Sequence edits in a minibinder against a DUF2059 domain-containing protein

The target is a DUF2059 domain-containing protein with the sequence: MLIKTVRKMFSRKTAGAAMIGFMANSAVAGPVETAFFNATVQYVALKRGSVECGKPDGEHIAYKQRVLGMLGRLPNANLIVADREMERAFEREVTKYNPTCSDALLARYQSTLASGVEQSMGALTEAVLKELYR

The starting binder has the sequence: NSSLFSEESETPEGPAAFDFMVDFQEAKVFLKDLIATSGDKPEIQAAAKAFLKTLNELEKKYKNVALLEIAFDEALEAYLEKLEEIES

Predicted complex (target, then binder):
Amino acid sequence: MLIKTVRKMFSRKTAGAAMIGFMANSAVAGPVETAFFNATVQYVALKRGSVECGKPDGEHIAYKQRVLGMLGRLPNANLIVADREMERAFEREVTKYNPTCSDALLARYQSTLASGVEQSMGALTEAVLKELYR
Amino acid sequence: NSSLFSEESETPEGPAAFDFMVDFQEAKVFLKDLIATSGDKPEIQAAAKAFLKTLNELEKKYKNVALLEIAFDEALEAYLEKLEEIES
Repeated sequence: MLIKTVRKMFSRKTAGAAMIGFMANSAVAGPVETAFFNATVQYVALKRGSVECGKPDGEHIAYKQRVLGMLGRLPNANLIVADREMERAFEREVTKYNPTCSDALLARYQSTLASGVEQSMGALTEAVLKELYR
Repeated sequence: NSSLFSEESETPEGPAAFDFMVDFQEAKVFLKDLIATSGDKPEIQAAAKAFLKTLNELEKKYKNVALLEIAFDEALEAYLEKLEEIES
């Protein structure tokens, strides 16, 4: 059911309540971070396709290398943190759902290959280049 | 020039802000897919289009992650109410 799916996506009851009290004053997501968060969603879709549906591992591996390669152009980017957070996002997603190949996951994987990867890399590239030359 | 990728952003608050921002982008991706696949359910599609439009507006309006999360939660509850109307 759609309502149940939407509620499950945003189940943050225990951790969210505690963390909201401390986040209000410091965290600002700039354009590079925002583009990276979107790229992370695409990465998770590709990796779930591999792990849950048997799709080739090369797609998510190559994509992560592209993302980290672009971030690495920035002198202050911590690529160890970026790599860790991409993997942690995958682990969070697996924890939310029983890891089962579904038609919805296959459609998400194919949409990511068809357009999500190139759109996310375009946004990340633009954000990184703008930061480099501002 | 503070960044969520720097060692300075490894406070207890950093992972939760990171997690929320990934969830925010996941919501946009989910809604785009729902719009693309719900042509035979016009009320579902219209609600998804409206919610996605709202999320894009909130992203432009709120650069502070905690404020964005509060606004997102309000918009999410409105969307869920709309879905309940559609299904009842």

All structures and outcomes here are computational: a prediction, not an assay, decides each result.

In round 1, for p.Leu4Met + p.Phe5His + p.Val22Ala, the model expects binding to fall sharply. In the parent sequence (the best design so far), these residues cover target Glu33, Phe36, Phe37 and Thr40. The variant cannot be placed reliably, so lost hydrophobic packing is only a plausible cause. The edits are discarded.

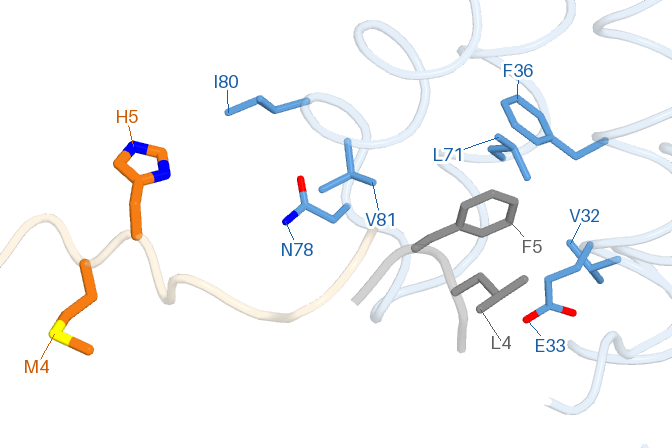
Edits p.Leu4Met + p.Phe5His overlaid on the parent pose near target Glu33 and Phe36, with old side chains gray, new ones orange and target residues blue. Each close-up shows one of several predicted models, with close polar atoms joined by dashes; the text follows the consensus of the predictions, so the two can differ.

In round 2, with the parent sequence as the baseline, p.Met21Phe + p.Ala27Arg greatly lowers predicted affinity. Binder Met21 originally rests against target Phe37, and binder Ala27 against target Phe10. Larger side chains, one of them charged, may fit poorly against these rings, but no dependable pose is available to check this. Neither edit is kept.

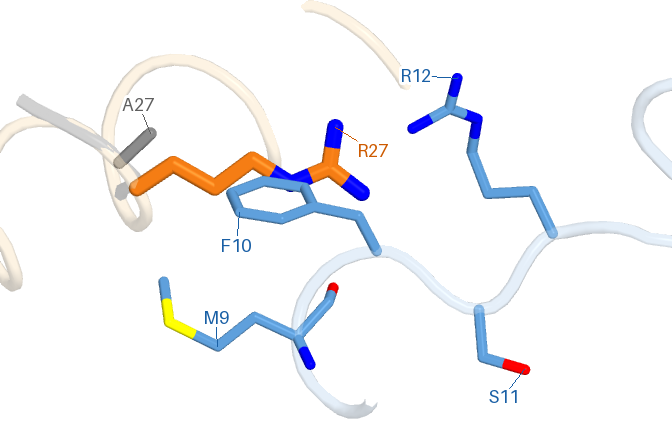
Edit p.Ala27Arg overlaid on the parent pose near target Met9 and Phe10.

In round 3, the modelled grip of the p.Glu10Leu + p.Pro15Leu variant on the target tightens. Binder loop position 10 gives up its salt bridge to target Arg84 for a glancing contact. In the binder's first helix, Leu15 retains the backbone hydrogen bond to target Arg88 and adds packing against it. That packing may outweigh the lost charge pair, although neither edit is tested alone. Both are carried forward.

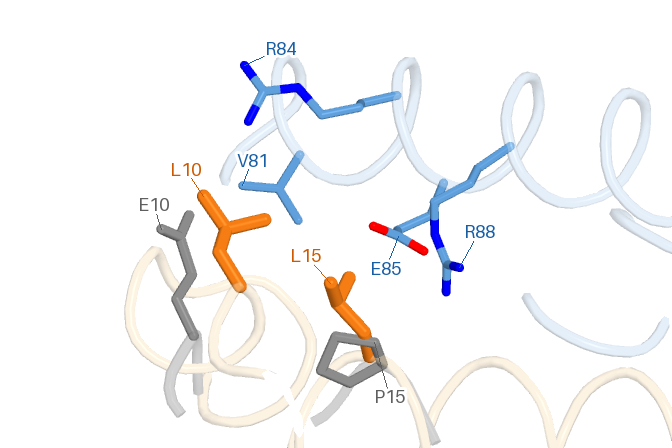
Edits p.Glu10Leu + p.Pro15Leu with target Arg84, Glu85 and Arg88.

In round 4, for p.Asp23Gln + p.Ile44Met, binding is expected to fall steeply. Binder Asp23 forms salt bridges with target Arg12 and Arg92, whereas neutral glutamine lies against target Arg12 and hydrogen bonds to the backbone of target Met9. Binder position 44 contacts target Leu2 either way, making the lost charge the likelier cause. The parent sequence stands.

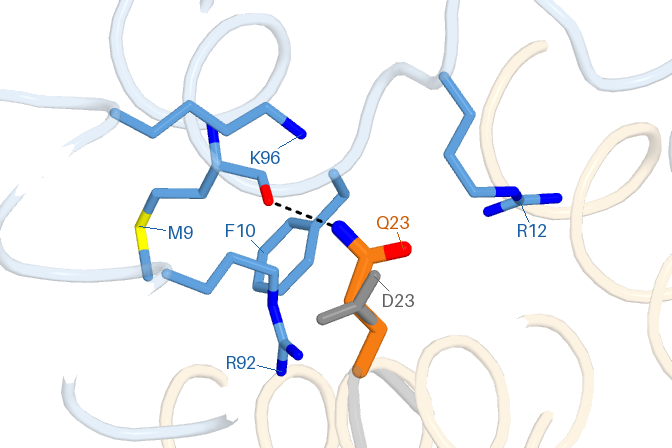
Edit p.Asp23Gln with target Met9, Arg12 and Arg92.

In round 5, p.Leu31Ala + p.Tyr79Phe + p.Leu80Glu keeps predicted affinity near that of the parent sequence. Binder position 31 has no consistent target contact, and either ring at 79 meets target Val6. Binder position 80 exchanges packing against target Val6 and Arg7 for packing against Ile3 and a salt bridge to Arg7, perhaps an even trade. The edits are not adopted.

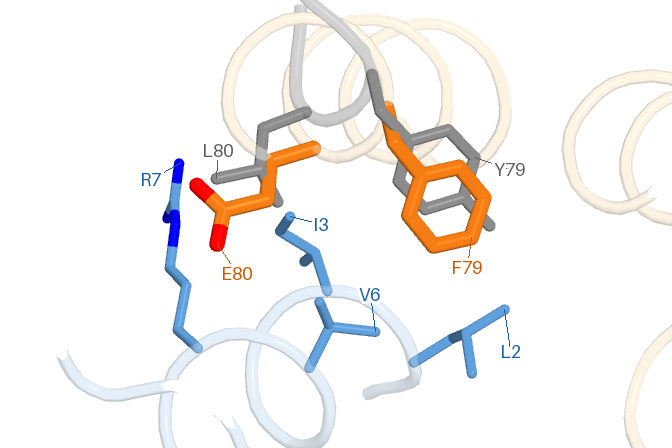
Edits p.Tyr79Phe + p.Leu80Glu with target Ile3, Val6 and Arg7.

In round 6, the predicted grip of the p.Leu4Phe + p.Lys82Arg variant tightens. Binder Phe4 preserves leucine's contacts with target Ala29, Glu33 and Phe37 and also reaches Ala27. Nearby, binder Ser2 gains a hydrogen bond to target Glu33. Binder position 82 stays off the interface, so fuller coverage by the aromatic ring is the more plausible explanation. Both edits enter the parent sequence.

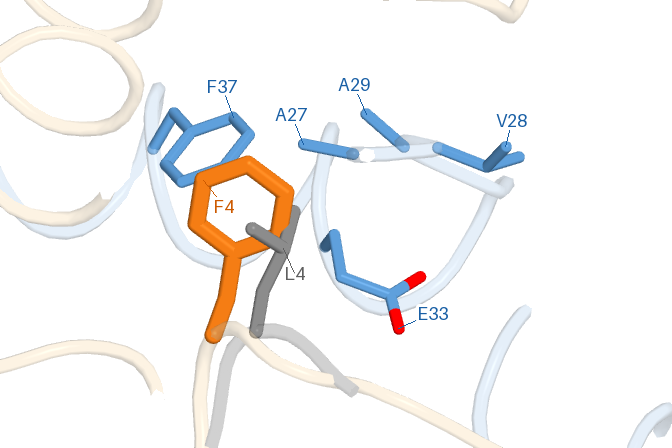
Edit p.Leu4Phe with target Ala27, Ala29, Glu33 and Phe37.

In round 7, for p.Val22Phe + p.Asp40Asn + p.Leu80Glu, the model expects binding to rise. Binder Val22 contacts target Phe37 and Thr40, while phenylalanine spans target Thr40, Val41, Val44, Ala89 and Glu93, apparently filling a largely nonpolar space. Binder position 40 makes no lasting contact, and position 80 shifts from target Val6 and Arg7 to Ile3. Since p.Leu80Glu also appears in the neutral round 5, the new ring probably contributes most, though it is not isolated. All three edits are retained.

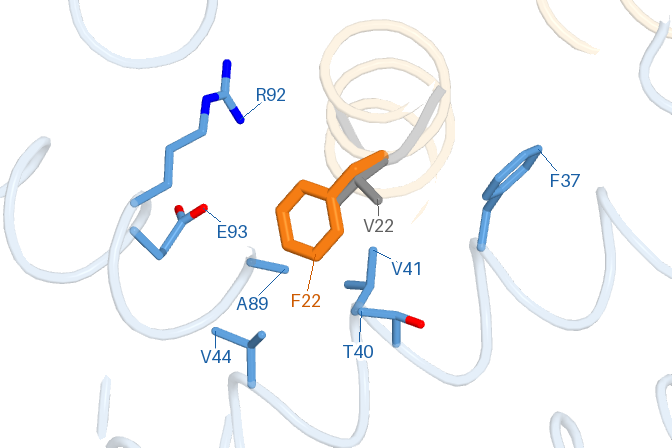
Edit p.Val22Phe with target Thr40, Val41, Val44 and Ala89.

In round 8, relative to the parent sequence, p.Phe18Trp + p.Glu84Lys leaves computed affinity about level. Binder Trp18 still meets target Phe36, Phe37 and Glu85 but loses Ala89. Binder Lys84 keeps contact with target Ile3 while replacing a salt bridge to target Arg7 with a like-charge pairing, suggesting that this bridge matters little. Neither edit is retained.

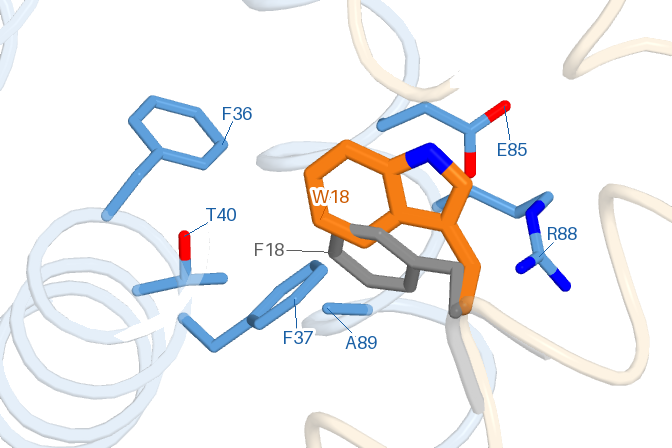
Edit p.Phe18Trp with target Phe36, Phe37 and Glu85.

In round 9, the modelled grip of the p.Phe5Asn + p.Asp19Ser + p.Leu34Ile variant loosens greatly. Binder Phe5 nestles among target Val32, Glu33, Phe36, Leu71 and Ala77, with a backbone hydrogen bond to Asn78; the small, polar asparagine only grazes target Asn78. Binder Ser19 offers a hydrogen bond to target Arg88 in place of salt bridges to Arg88 and Arg92. Either loss could be responsible, while binder position 34 remains against target Leu2. The edits are dropped.

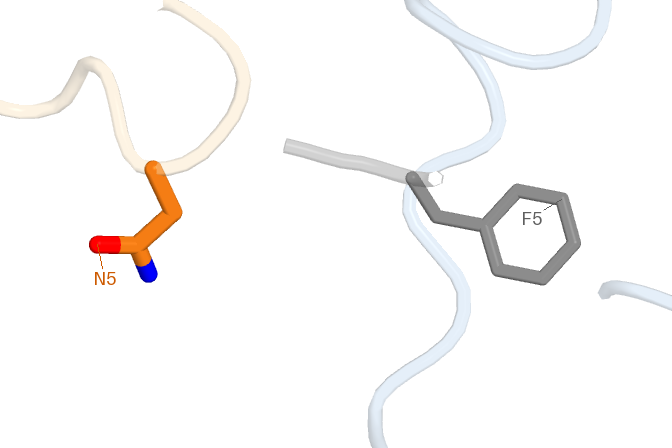
Edit p.Phe5Asn, with the parent binder overlaid on the new pose and no target residue near enough to draw.

In round 10, for p.Phe18Val + p.Glu26Asp + p.Ala66Val, binding is predicted to fall sharply. Binder Val18 loses target Phe36, Phe37 and Ala89, keeping only Glu85. Binder Asp26 loses packing against target Met9 and Val41 and a salt bridge to Lys96, yet stays near the negatively charged target Glu93. Both replacements seem too short, and a new contact between binder Val66 and target Gly21 does not appear to compensate. The parent sequence is unchanged.

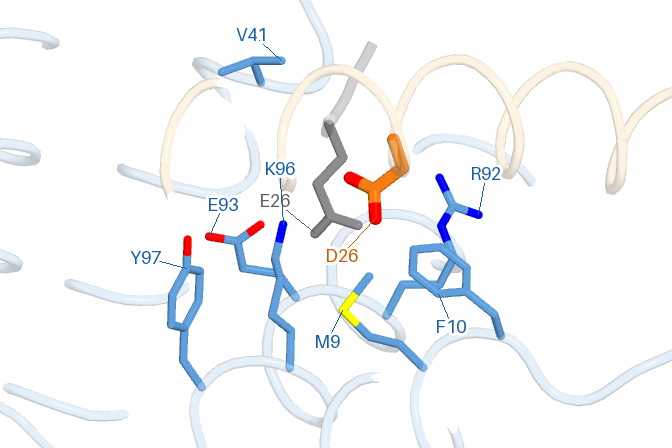
Edit p.Glu26Asp with target Met9, Val41, Glu93 and Lys96.

In round 11, against the parent sequence, p.Ser6Val + p.Phe30Lys greatly lowers predicted affinity. Binder Phe30 lies against target Val6 and Met9, whereas lysine finds no stable partner, and the binder shifts on the target. Binder position 6 makes only marginal contact either way, so a charge facing this nonpolar patch is the likelier problem. The variant is set aside.

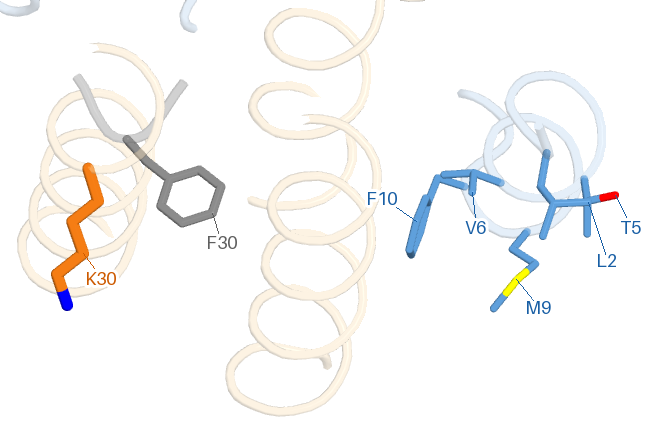
Edit p.Phe30Lys with target Val6, Met9 and Phe10.

In round 12, the computed grip of the p.Asp23Glu + p.Phe72Val variant neither tightens nor loosens appreciably. Binder Glu23 keeps the salt bridge to target Arg92 and loses those to Arg12 and Lys96, but gains hydrogen bonds to target Ser11 and packing against Met9 and Phe10. Binder position 72 remains peripheral. Together with round 4, this suggests that charge matters more than length at binder position 23. The edits are not kept.

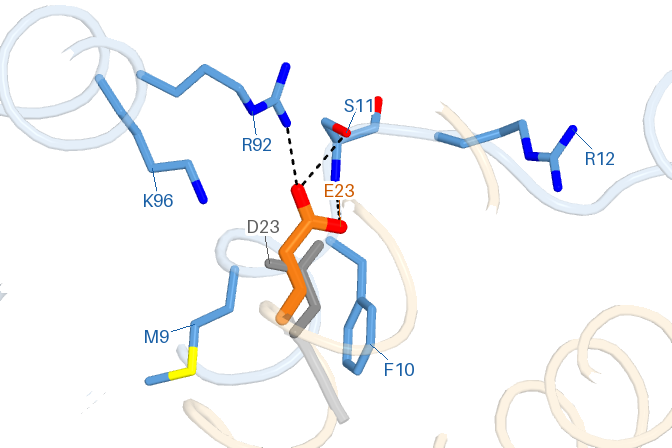
Edit p.Asp23Glu with target Ser11, Arg12, Arg92 and Lys96.

In round 13, for p.Leu15Arg + p.Phe22Val, the model expects a large fall in binding. Binder Arg15 still leans on target Arg88 but brings positive charge close to it and to target Arg84. Binder Val22 retains only target Thr40 from the ring's broad footprint. Repulsion and lost packing may both contribute, and the parent sequence stands.

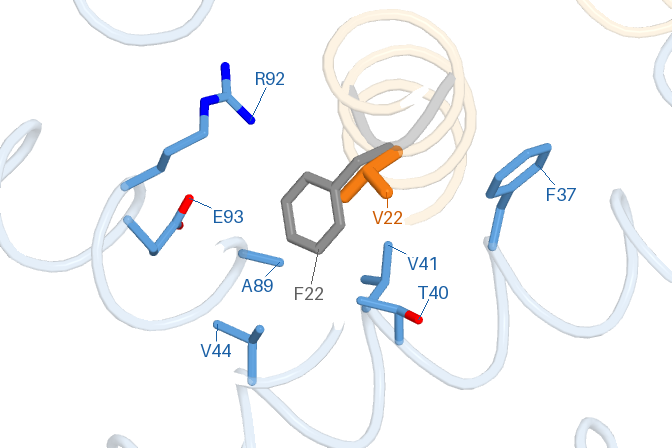
Edit p.Phe22Val with target Thr40, Val41, Val44 and Ala89.

In round 14, p.Asn1Arg + p.Leu34Ile keeps predicted affinity at about the parent baseline. Binder Asn1 only brushes target Ser26 and Val28, and arginine there makes no persistent contact. Binder Ile34 meets target Leu2 as leucine does, which suggests that the loss in round 9 stems from the other edits. Neither edit is adopted.

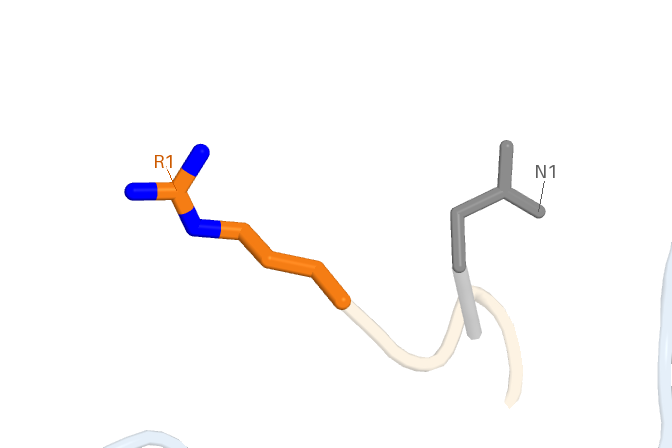
Edit p.Asn1Arg, with the parent binder overlaid on the new pose and no target residue near enough to draw.

In round 15, the modelled grip of the p.Glu69Ser + p.Phe72Leu + p.Glu87Asp variant is essentially unchanged. Binder Ser69 loses a salt bridge to target Arg12, while binder Leu72 gains packing against target Phe10. Binder Asp87 meets target Ile3 instead of Met1 and the Leu2 backbone. These third-helix changes may be minor or may offset each other, and they are not carried forward.

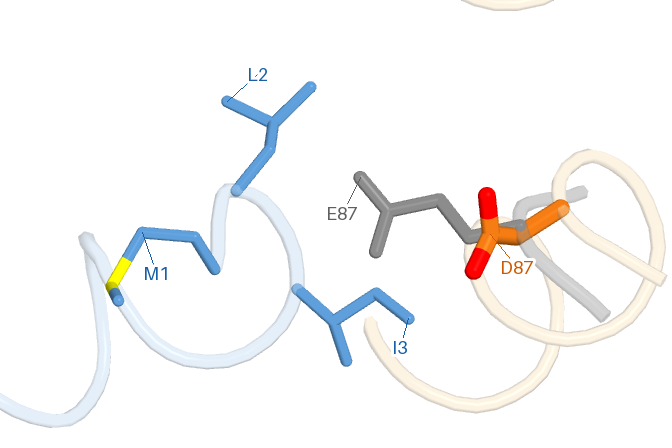
Edit p.Glu87Asp with target Met1, Leu2 and Ile3.

In round 16, for p.Ser2Asn + p.Phe22Val + p.Asp33Glu, the model expects binding to fall. Binder Asn2 loses serine's hydrogen bond to target Glu33, and binder Val22 reaches only target Phe37 and Thr40. Either acid at binder position 33 pairs with target Arg108. As in round 13, removing the ring is a likely cost, though other edits again accompany it. The variant is discarded.

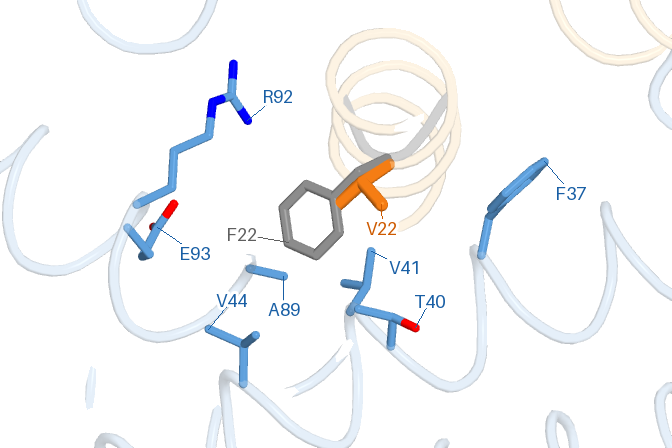
Edit p.Phe22Val with target Phe37, Thr40, Val44 and Glu93.

In round 17, compared with the parent sequence, p.Glu13Ala + p.Lys63Arg + p.Glu87Met holds predicted affinity roughly steady. Binder Ala13 largely withdraws from target Met23. Binder Arg63 preserves the backbone hydrogen bond to target Ala29 and adds contact with Gly30 and Pro31. Binder Met87 rests against target Leu2 rather than bonding to its backbone and touching Met1. These sites appear tolerant, and the edits are not kept.

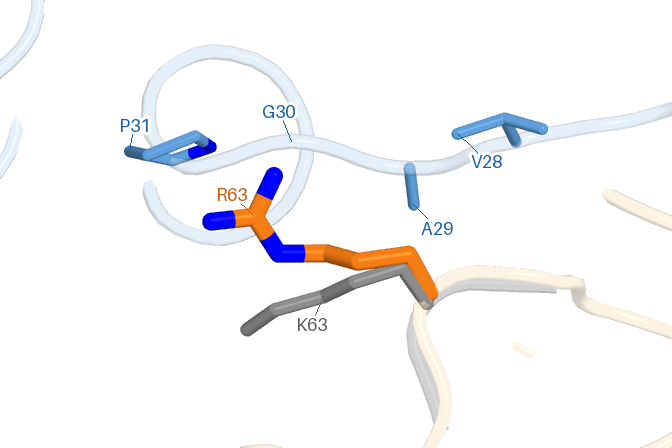
Edit p.Lys63Arg with target Ala29, Gly30 and Pro31.

The best design overall comes from round 7 and is predicted to bind far better than the start. It carries p.Leu4Phe + p.Glu10Leu + p.Pro15Leu + p.Val22Phe + p.Asp40Asn + p.Leu80Glu + p.Lys82Arg, giving the sequence: NSSFFSEESLTPEGLAAFDFMFDFQEAKVFLKDLIATSGNKPEIQAAAKAFLKTLNELEKKYKNVALLEIAFDEALEAYEERLEEIES

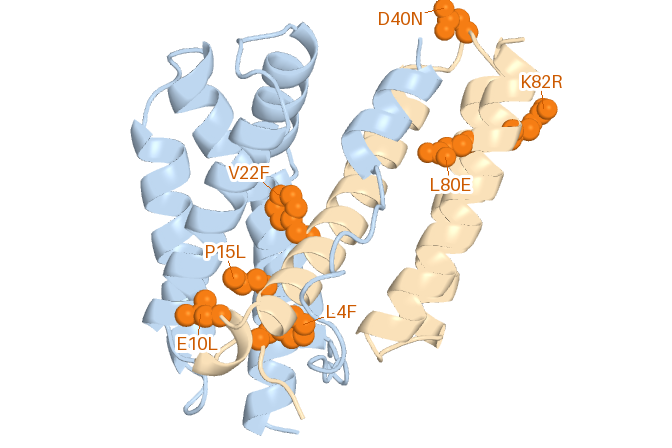
The whole final complex, with the target pale blue, the binder pale orange and side chains that differ from the start as orange spheres.

Although grouped edits leave individual roles inferred, the predictions favor large hydrophobic side chains along the binder's opening loop and first helix. Aromatic residues at binder positions 4, 5 and 18 cover the region around target Phe36 and Phe37, one at 22 reaches target Val41, Val44 and Ala89, and one at 30 covers target Val6 and Met9. Leucine at binder position 15 suits the side of target Arg88. Acids at binder positions 19 and 23, with the longer glutamate at 26, complement target Arg12, Arg88, Arg92 and Lys96, while the third helix tolerates more variation. The predictions disfavor replacing the aromatic anchors with small or polar residues, neutralizing the central acids, adding bulk at binder positions 21 and 27 together, and placing positive charge at binder positions 15 or 30.